User: The target is a bacterial VOC family protein: MAVVGIHHVLVETHNFGKSAKFWQELGWRLVEDHGDSGKLVARGGGAYIWLNEVAPSRKPSVDIYFDVTDSDGFVPKSPVEIVEPFTSTHWGTKVMQVRDPDGRIVTLQAH
The starting design is a 64-residue minibinder: SRREIRQLRAALFYLIFVYGDTLWRRRRATRDPEEAAEVAAAQAEVYRRRKEKWRRLEELLREQ

Predicted complex (target, then binder):
Amino acid sequence: MAVVGIHHVLVETHNFGKSAKFWQELGWRLVEDHGDSGKLVARGGGAYIWLNEVAPSRKPSVDIYFDVTDSDGFVPKSPVEIVEPFTSTHWGTKVMQVRDPDGRIVTLQAH
Amino acid sequence: SRREIRQLRAALFYLIFVYGDTLWRRRRATRDPEEAAEVAAAQAEVYRRRKEKWRRLEELLREQ
Repeated sequence: MAVVGIHHVLVETHNFGKSAKFWQELGWRLVEDHGDSGKLVARGGGAYIWLNEVAPSRKPSVDIYFDVTDSDGFVPKSPVEIVEPFTSTHWGTKVMQVRDPDGRIVTLQAH
Repeated sequence: SRREIRQLRAALFYLIFVYGDTLWRRRRATRDPEEAAEVAAAQAEVYRRRKEKWRRLEELLREQ
């Protein structure tokens, strides 16, 4: 079992309008616009961006959601630190969180 | 419109279940009290934004 790709990227911003313009100028298409969040898709396909506005007091992050093929067979070893093993989500998948050597949390999703 | 309703339902789903779940797991995983407080504030903001979007959805459904 292994990571097979990126499902989507959660991008936080202090200003949705300005950030959406930035991504569209790079060639992304804003296919959903909710005023304070939206969905951006690339012309060639692949992972989408969910752009999410956050309060000015919060440092904006970029969170990557990876796809894995099978939650039952995935047993990562050092240097992968398991923070949370696969547990069910409310939308019918399983999610594991791991920590990289820099302390960054990475989300793995199994369908 | 039906498109606006569908998109608003998608936004609510992401806000509640994907973003909310990310914050909940981050809060549970963090060992830094400052990060924990920051995540808790973000969770409160999610709750507020969720209520605003639910009210808008109700308005659109009544107009249908």
Where do they meet?

Model: Every structure and outcome here comes from prediction, with nothing measured. The binder's first helix lies across target strands and loops, meeting hydrophobic L10, W50, Y65 and W91 and acidic E12, D63 and E84. Its second helix reaches target D36, N52 and R58. The best design so far serves as the baseline.

User: What comes of changing the binder's V to I at position 18 and T to F at position 22?

Model: The modelled interface improves, and this candidate becomes the baseline. In the first helix, position 18 shifts from target Y65 to W91. Position 22 trades a hydrogen bond to target Y65 for packing against L10, D63 and Y65. The larger hydrophobic side chains may fill this surface better, though neither change is isolated.

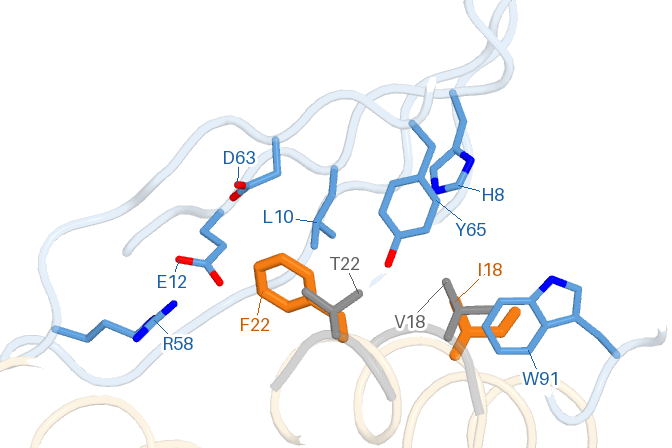
V to I at position 18 and T to F at position 22 near target L10, Y65 and W91, with old side chains gray, new ones orange and target residues blue. The close-ups each come from a single predicted structure, whose polar contacts are dashed; only those that persist from model to model count as bonds in the text.

User: And Y to E at position 14 with F to W at position 22?

Model: The modelled interface deteriorates sharply. Binder Y14 rests against target S37, W50 and N52 in the baseline, but this candidate has no reliable placement. A charge may suit that patch poorly, or tryptophan may crowd position 22.

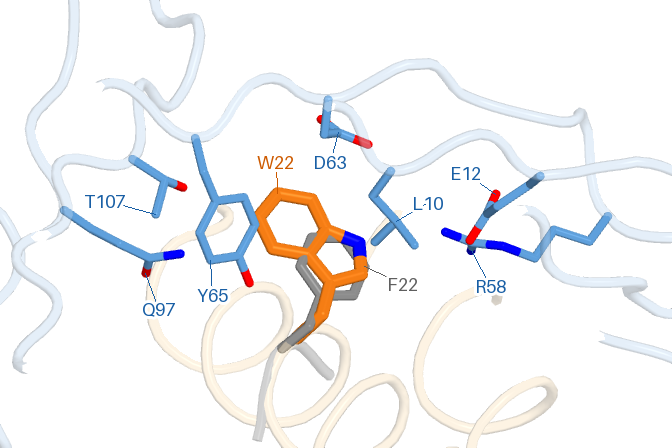
F to W at position 22, near target L10, D63 and Y65.

User: What about R to W at position 25 and R to N at position 31?

Model: The modelled interface deteriorates. Binder R25 forms a salt bridge with target E84 and hydrogen bonds to T87 and the S88 backbone, whereas tryptophan only lies against E84 and Q97. In the binder's loop, position 31 loses its salt bridge to target E81. Either lost charge could matter.

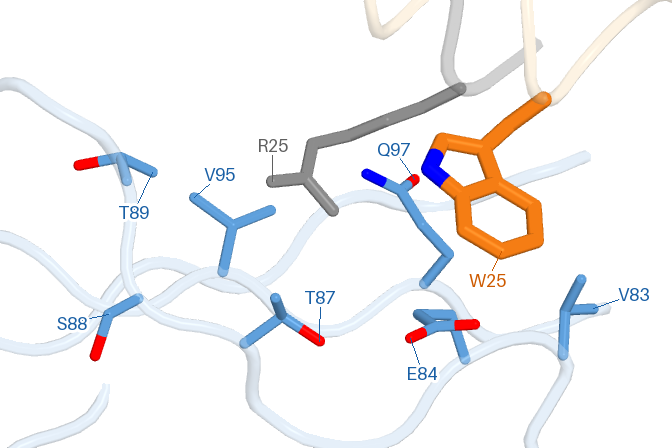
R to W at position 25, near target E84, T87 and Q97.

User: How does Y to F at position 14 fare?

Model: This candidate's modelled interface deteriorates greatly, leaving its position uncertain. Only a hydroxyl is removed, and the baseline tyrosine shows packing without a hydrogen bond to the target, so the contacts do not explain the drop.

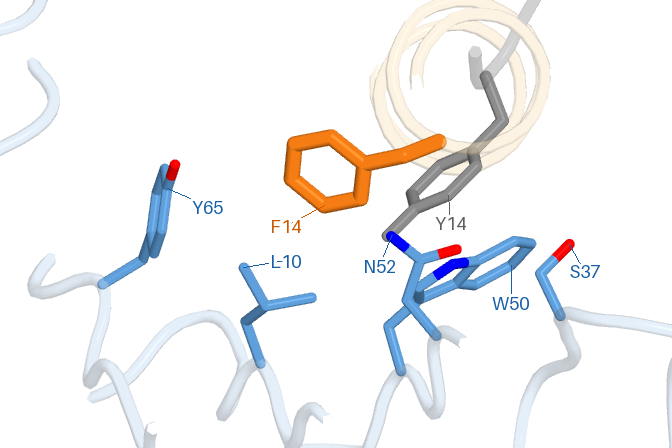
Y to F at position 14, near target S37, W50 and N52.

User: Suppose we take Y to R at position 14 and R to L at position 49?

Model: The modelled interface deteriorates severely, with no dependable pose. Besides losing the ring at 14, the binder gives up second-helix R49, which pairs with target D36 and hydrogen bonds to N52 and the E53 backbone. Leucine's side chain cannot do either, but the two effects are inseparable here.

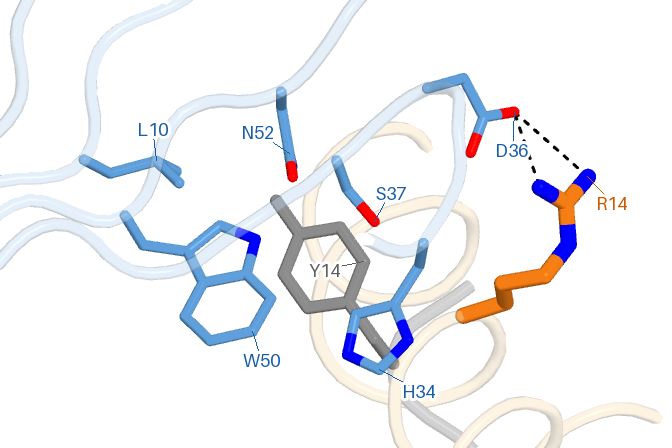
Y to R at position 14, near target S37, W50 and N52.

User: And L to E at position 23 with R to H at position 49?

Model: Again the modelled interface deteriorates greatly, and placement is unclear. Binder L23 only grazes target R58. Histidine is shorter than arginine and mostly neutral, so it probably cannot maintain the bridge to target D36, although the new glutamate may also contribute.

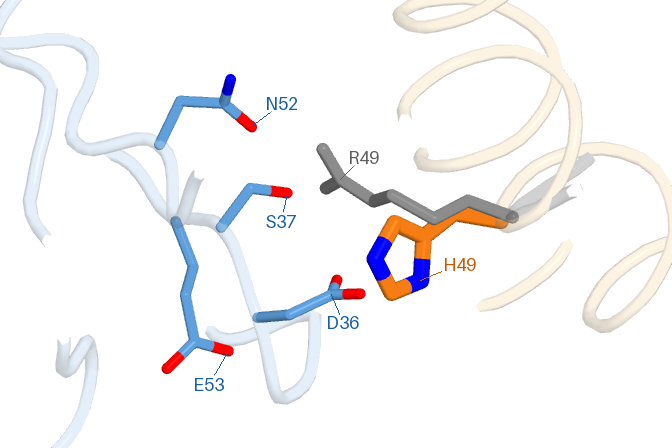
R to H at position 49, overlaid on the baseline pose near target D36, N52 and E53.

User: What does R to I at position 26 do?

Model: It makes the modelled interface deteriorate sharply, with no convincing arrangement left. Binder R26 forms a salt bridge with target D63 and leans on I105. Isoleucine offers neither the charge nor the reach, which likely explains the loss.

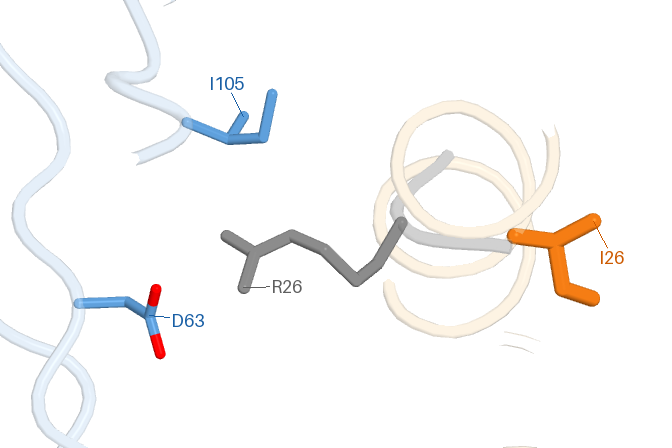
R to I at position 26, overlaid on the baseline pose near target D63 and I105.

User: How about R to E at position 6 and A to I at position 11?

Model: The modelled interface deteriorates heavily, and the binder cannot be placed with confidence. Binder R6 has no persistent target contact, while A11 sits against target H34. A branched side chain may not fit there, but the pair does not prove it.

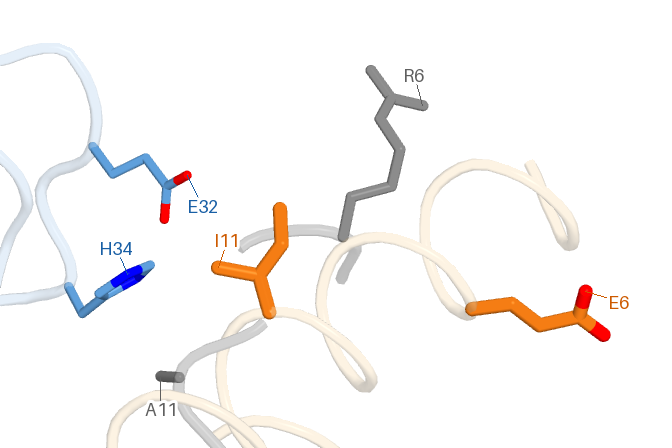
R to E at position 6 and A to I at position 11, overlaid on the baseline pose near target E32 and H34.

User: What happens with I to V at position 18 and R to S at position 25?

Model: The modelled interface deteriorates. Valine returns from target W91 to Y65. Serine touches target Q97 but loses arginine's links to E84, T87 and S88, and binder R31 loses its bridge to target E81. Those missing polar contacts are a plausible cause.

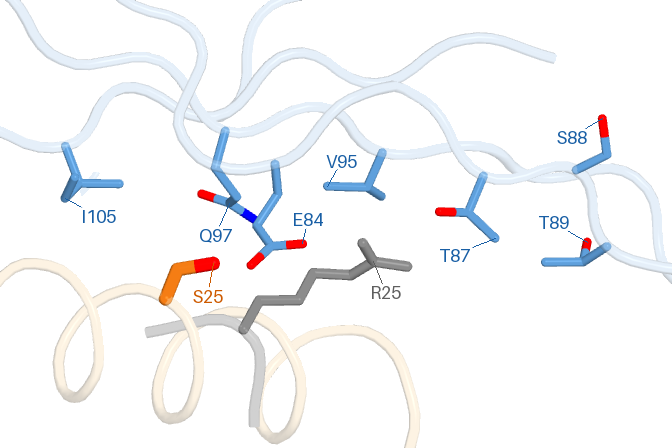
R to S at position 25, near target E84, T87, S88 and Q97.

User: And V to I at position 39?

Model: The modelled interface improves, so the baseline takes this change. The second-helix valine brushes target R58, and isoleucine has no lasting target contact. Elsewhere, binder I18 gains packing with target W50, binder Y19 with target E12, and binder R25 adds a backbone hydrogen bond to target Q97. The effect seems indirect, perhaps through how the helices settle.

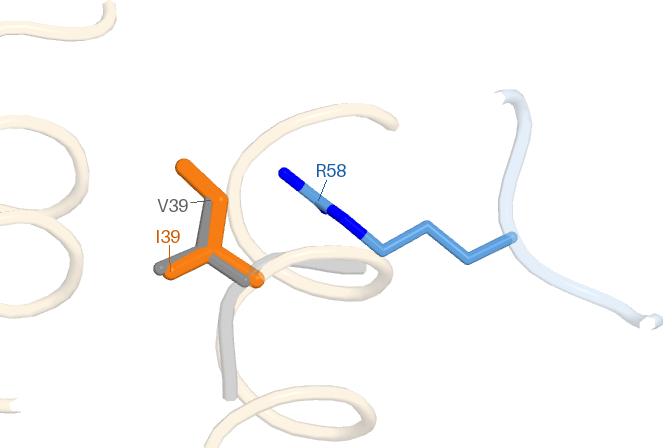
V to I at position 39, near target R58.

User: What about L to R at position 15 with D to G at position 21?

Model: The modelled interface deteriorates greatly. Leucine scarcely reaches target N52, whereas arginine bonds with D36, N52 and the E53 backbone. However, position 21 loses target W91, and binder R25 loses target E84, T87 and S88. Glycine may loosen the helix, or the new arginine may pull it aside.

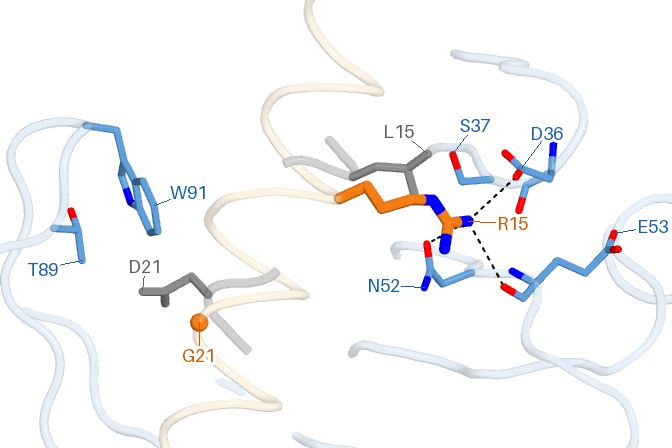
L to R at position 15 and D to G at position 21, near target D36, N52 and W91.

User: And R to E at position 25 with I to V at position 39?

Model: Here the modelled interface deteriorates severely, without a trustworthy pose. Glutamate likely repels target E84, arginine's former partner, and valine undoes the earlier gain.

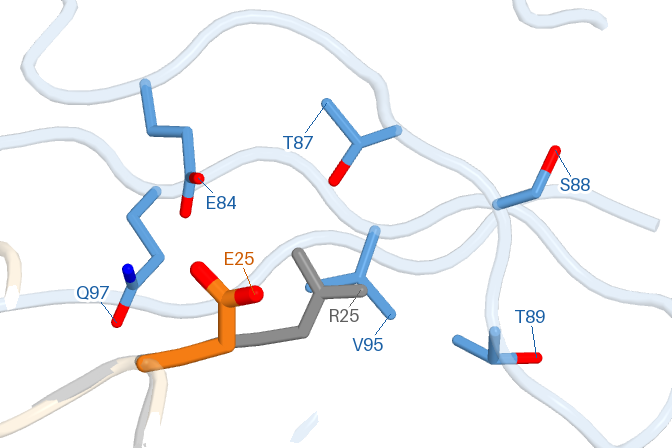
R to E at position 25, overlaid on the baseline pose near target E84, T87 and S88.

User: How does E to D at position 38 fare?

Model: The modelled interface is essentially unchanged, and the baseline stays. Both acidic side chains only skim target R58, so their length appears to matter little.

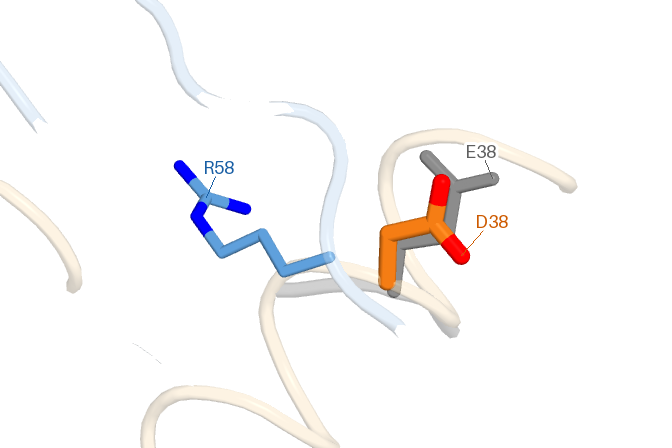
E to D at position 38, near target R58.

User: And A to G at position 42?

Model: The modelled interface deteriorates. Alanine rests against target R58, and glycine loses that contact. Binder I18 also loses target W50, although binder F13 gains target W91. The missing methyl or a more flexible second helix could be responsible.

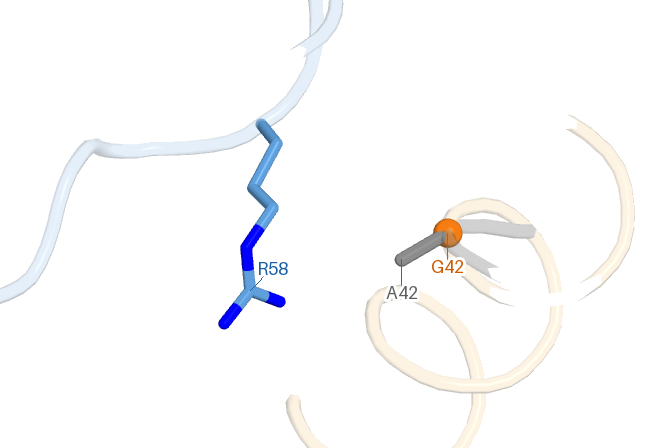
A to G at position 42, near target R58.

User: What comes of R to E at position 6 with Y to F at position 14?

Model: The modelled interface improves greatly, and both changes enter the baseline. Phenylalanine keeps target S37, W50 and N52 and adds hydrophobic L10, while binder F17 gains target W91. Position 6 still has no stable target contact. The same phenylalanine fares badly alone in the earlier baseline, so any benefit seems to depend on binder E6, I39 or both. The contacts do not show why.

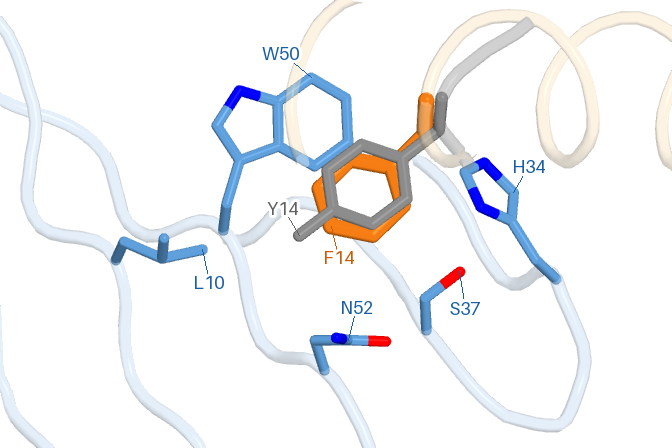
Y to F at position 14, near target L10, S37, W50 and N52.

User: And F to H at position 22 with W to L at position 54?

Model: The modelled interface holds about level, so neither change is kept. Histidine preserves packing against target L10 and D63 and adds a hydrogen bond to Y65, suggesting a polar ring also fits. Neither residue at binder position 54 consistently touches the target.

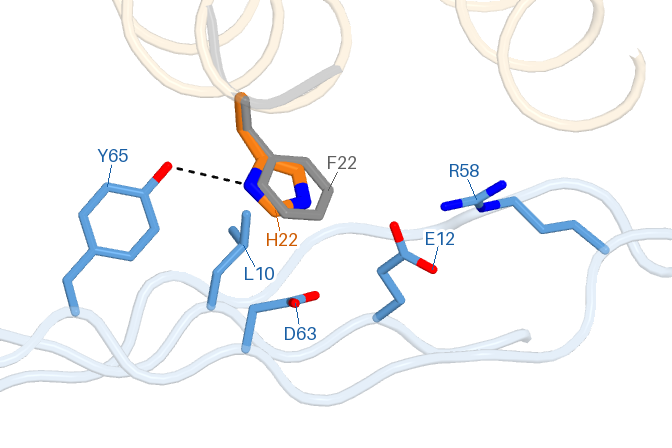
F to H at position 22, near target L10, D63 and Y65.

User: Which design is best overall?

Model: The predictions favor this sequence: SRREIEQLRAALFFLIFIYGDFLWRRRRATRDPEEAAEIAAAQAEVYRRRKEKWRRLEELLREQ
It carries R to E at position 6, Y to F at position 14, V to I at position 18, T to F at position 22 and V to I at position 39. Its modelled interface is confident and improves greatly on the start.

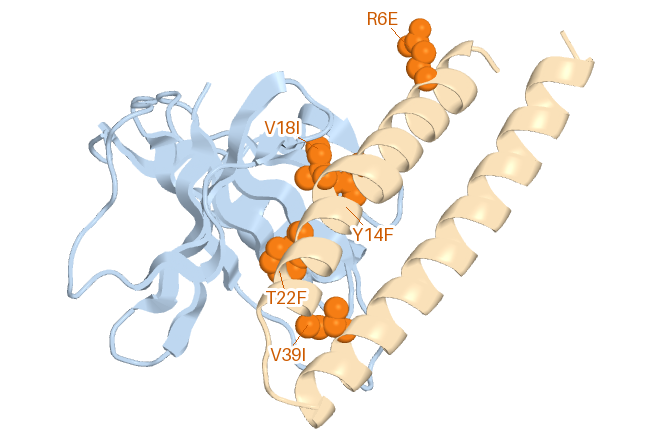
The whole final complex, with the target pale blue, the binder pale orange and side chains that differ from the start as orange spheres.

User: What does this target want from a binder?

Model: The predictions favor a hydrophobic center bordered by positive charges. Binder F14, I18 and F22 together cover target L10 and W50, while binder F17 and D21 meet target W91, and binder Y19 hydrogen bonds to target E12. Histidine appears tolerated at 22, and phenylalanine at 14 is favored only alongside binder E6 and I39.

Around that center, long basic side chains suit the acidic surface: binder R25, R26 and R49 pair with target E84, D63 and D36, respectively. Every candidate replacing one of them deteriorates, though only R26 is changed alone. Alanine suits binder positions 11 and 42, against target H34 and R58.

The predictions disfavor glycine at binder position 42. With less certainty, because the changes come in pairs, they also disfavor charge at 14, bulk at 11, tryptophan at 22, and arginine at 15 combined with glycine at 21.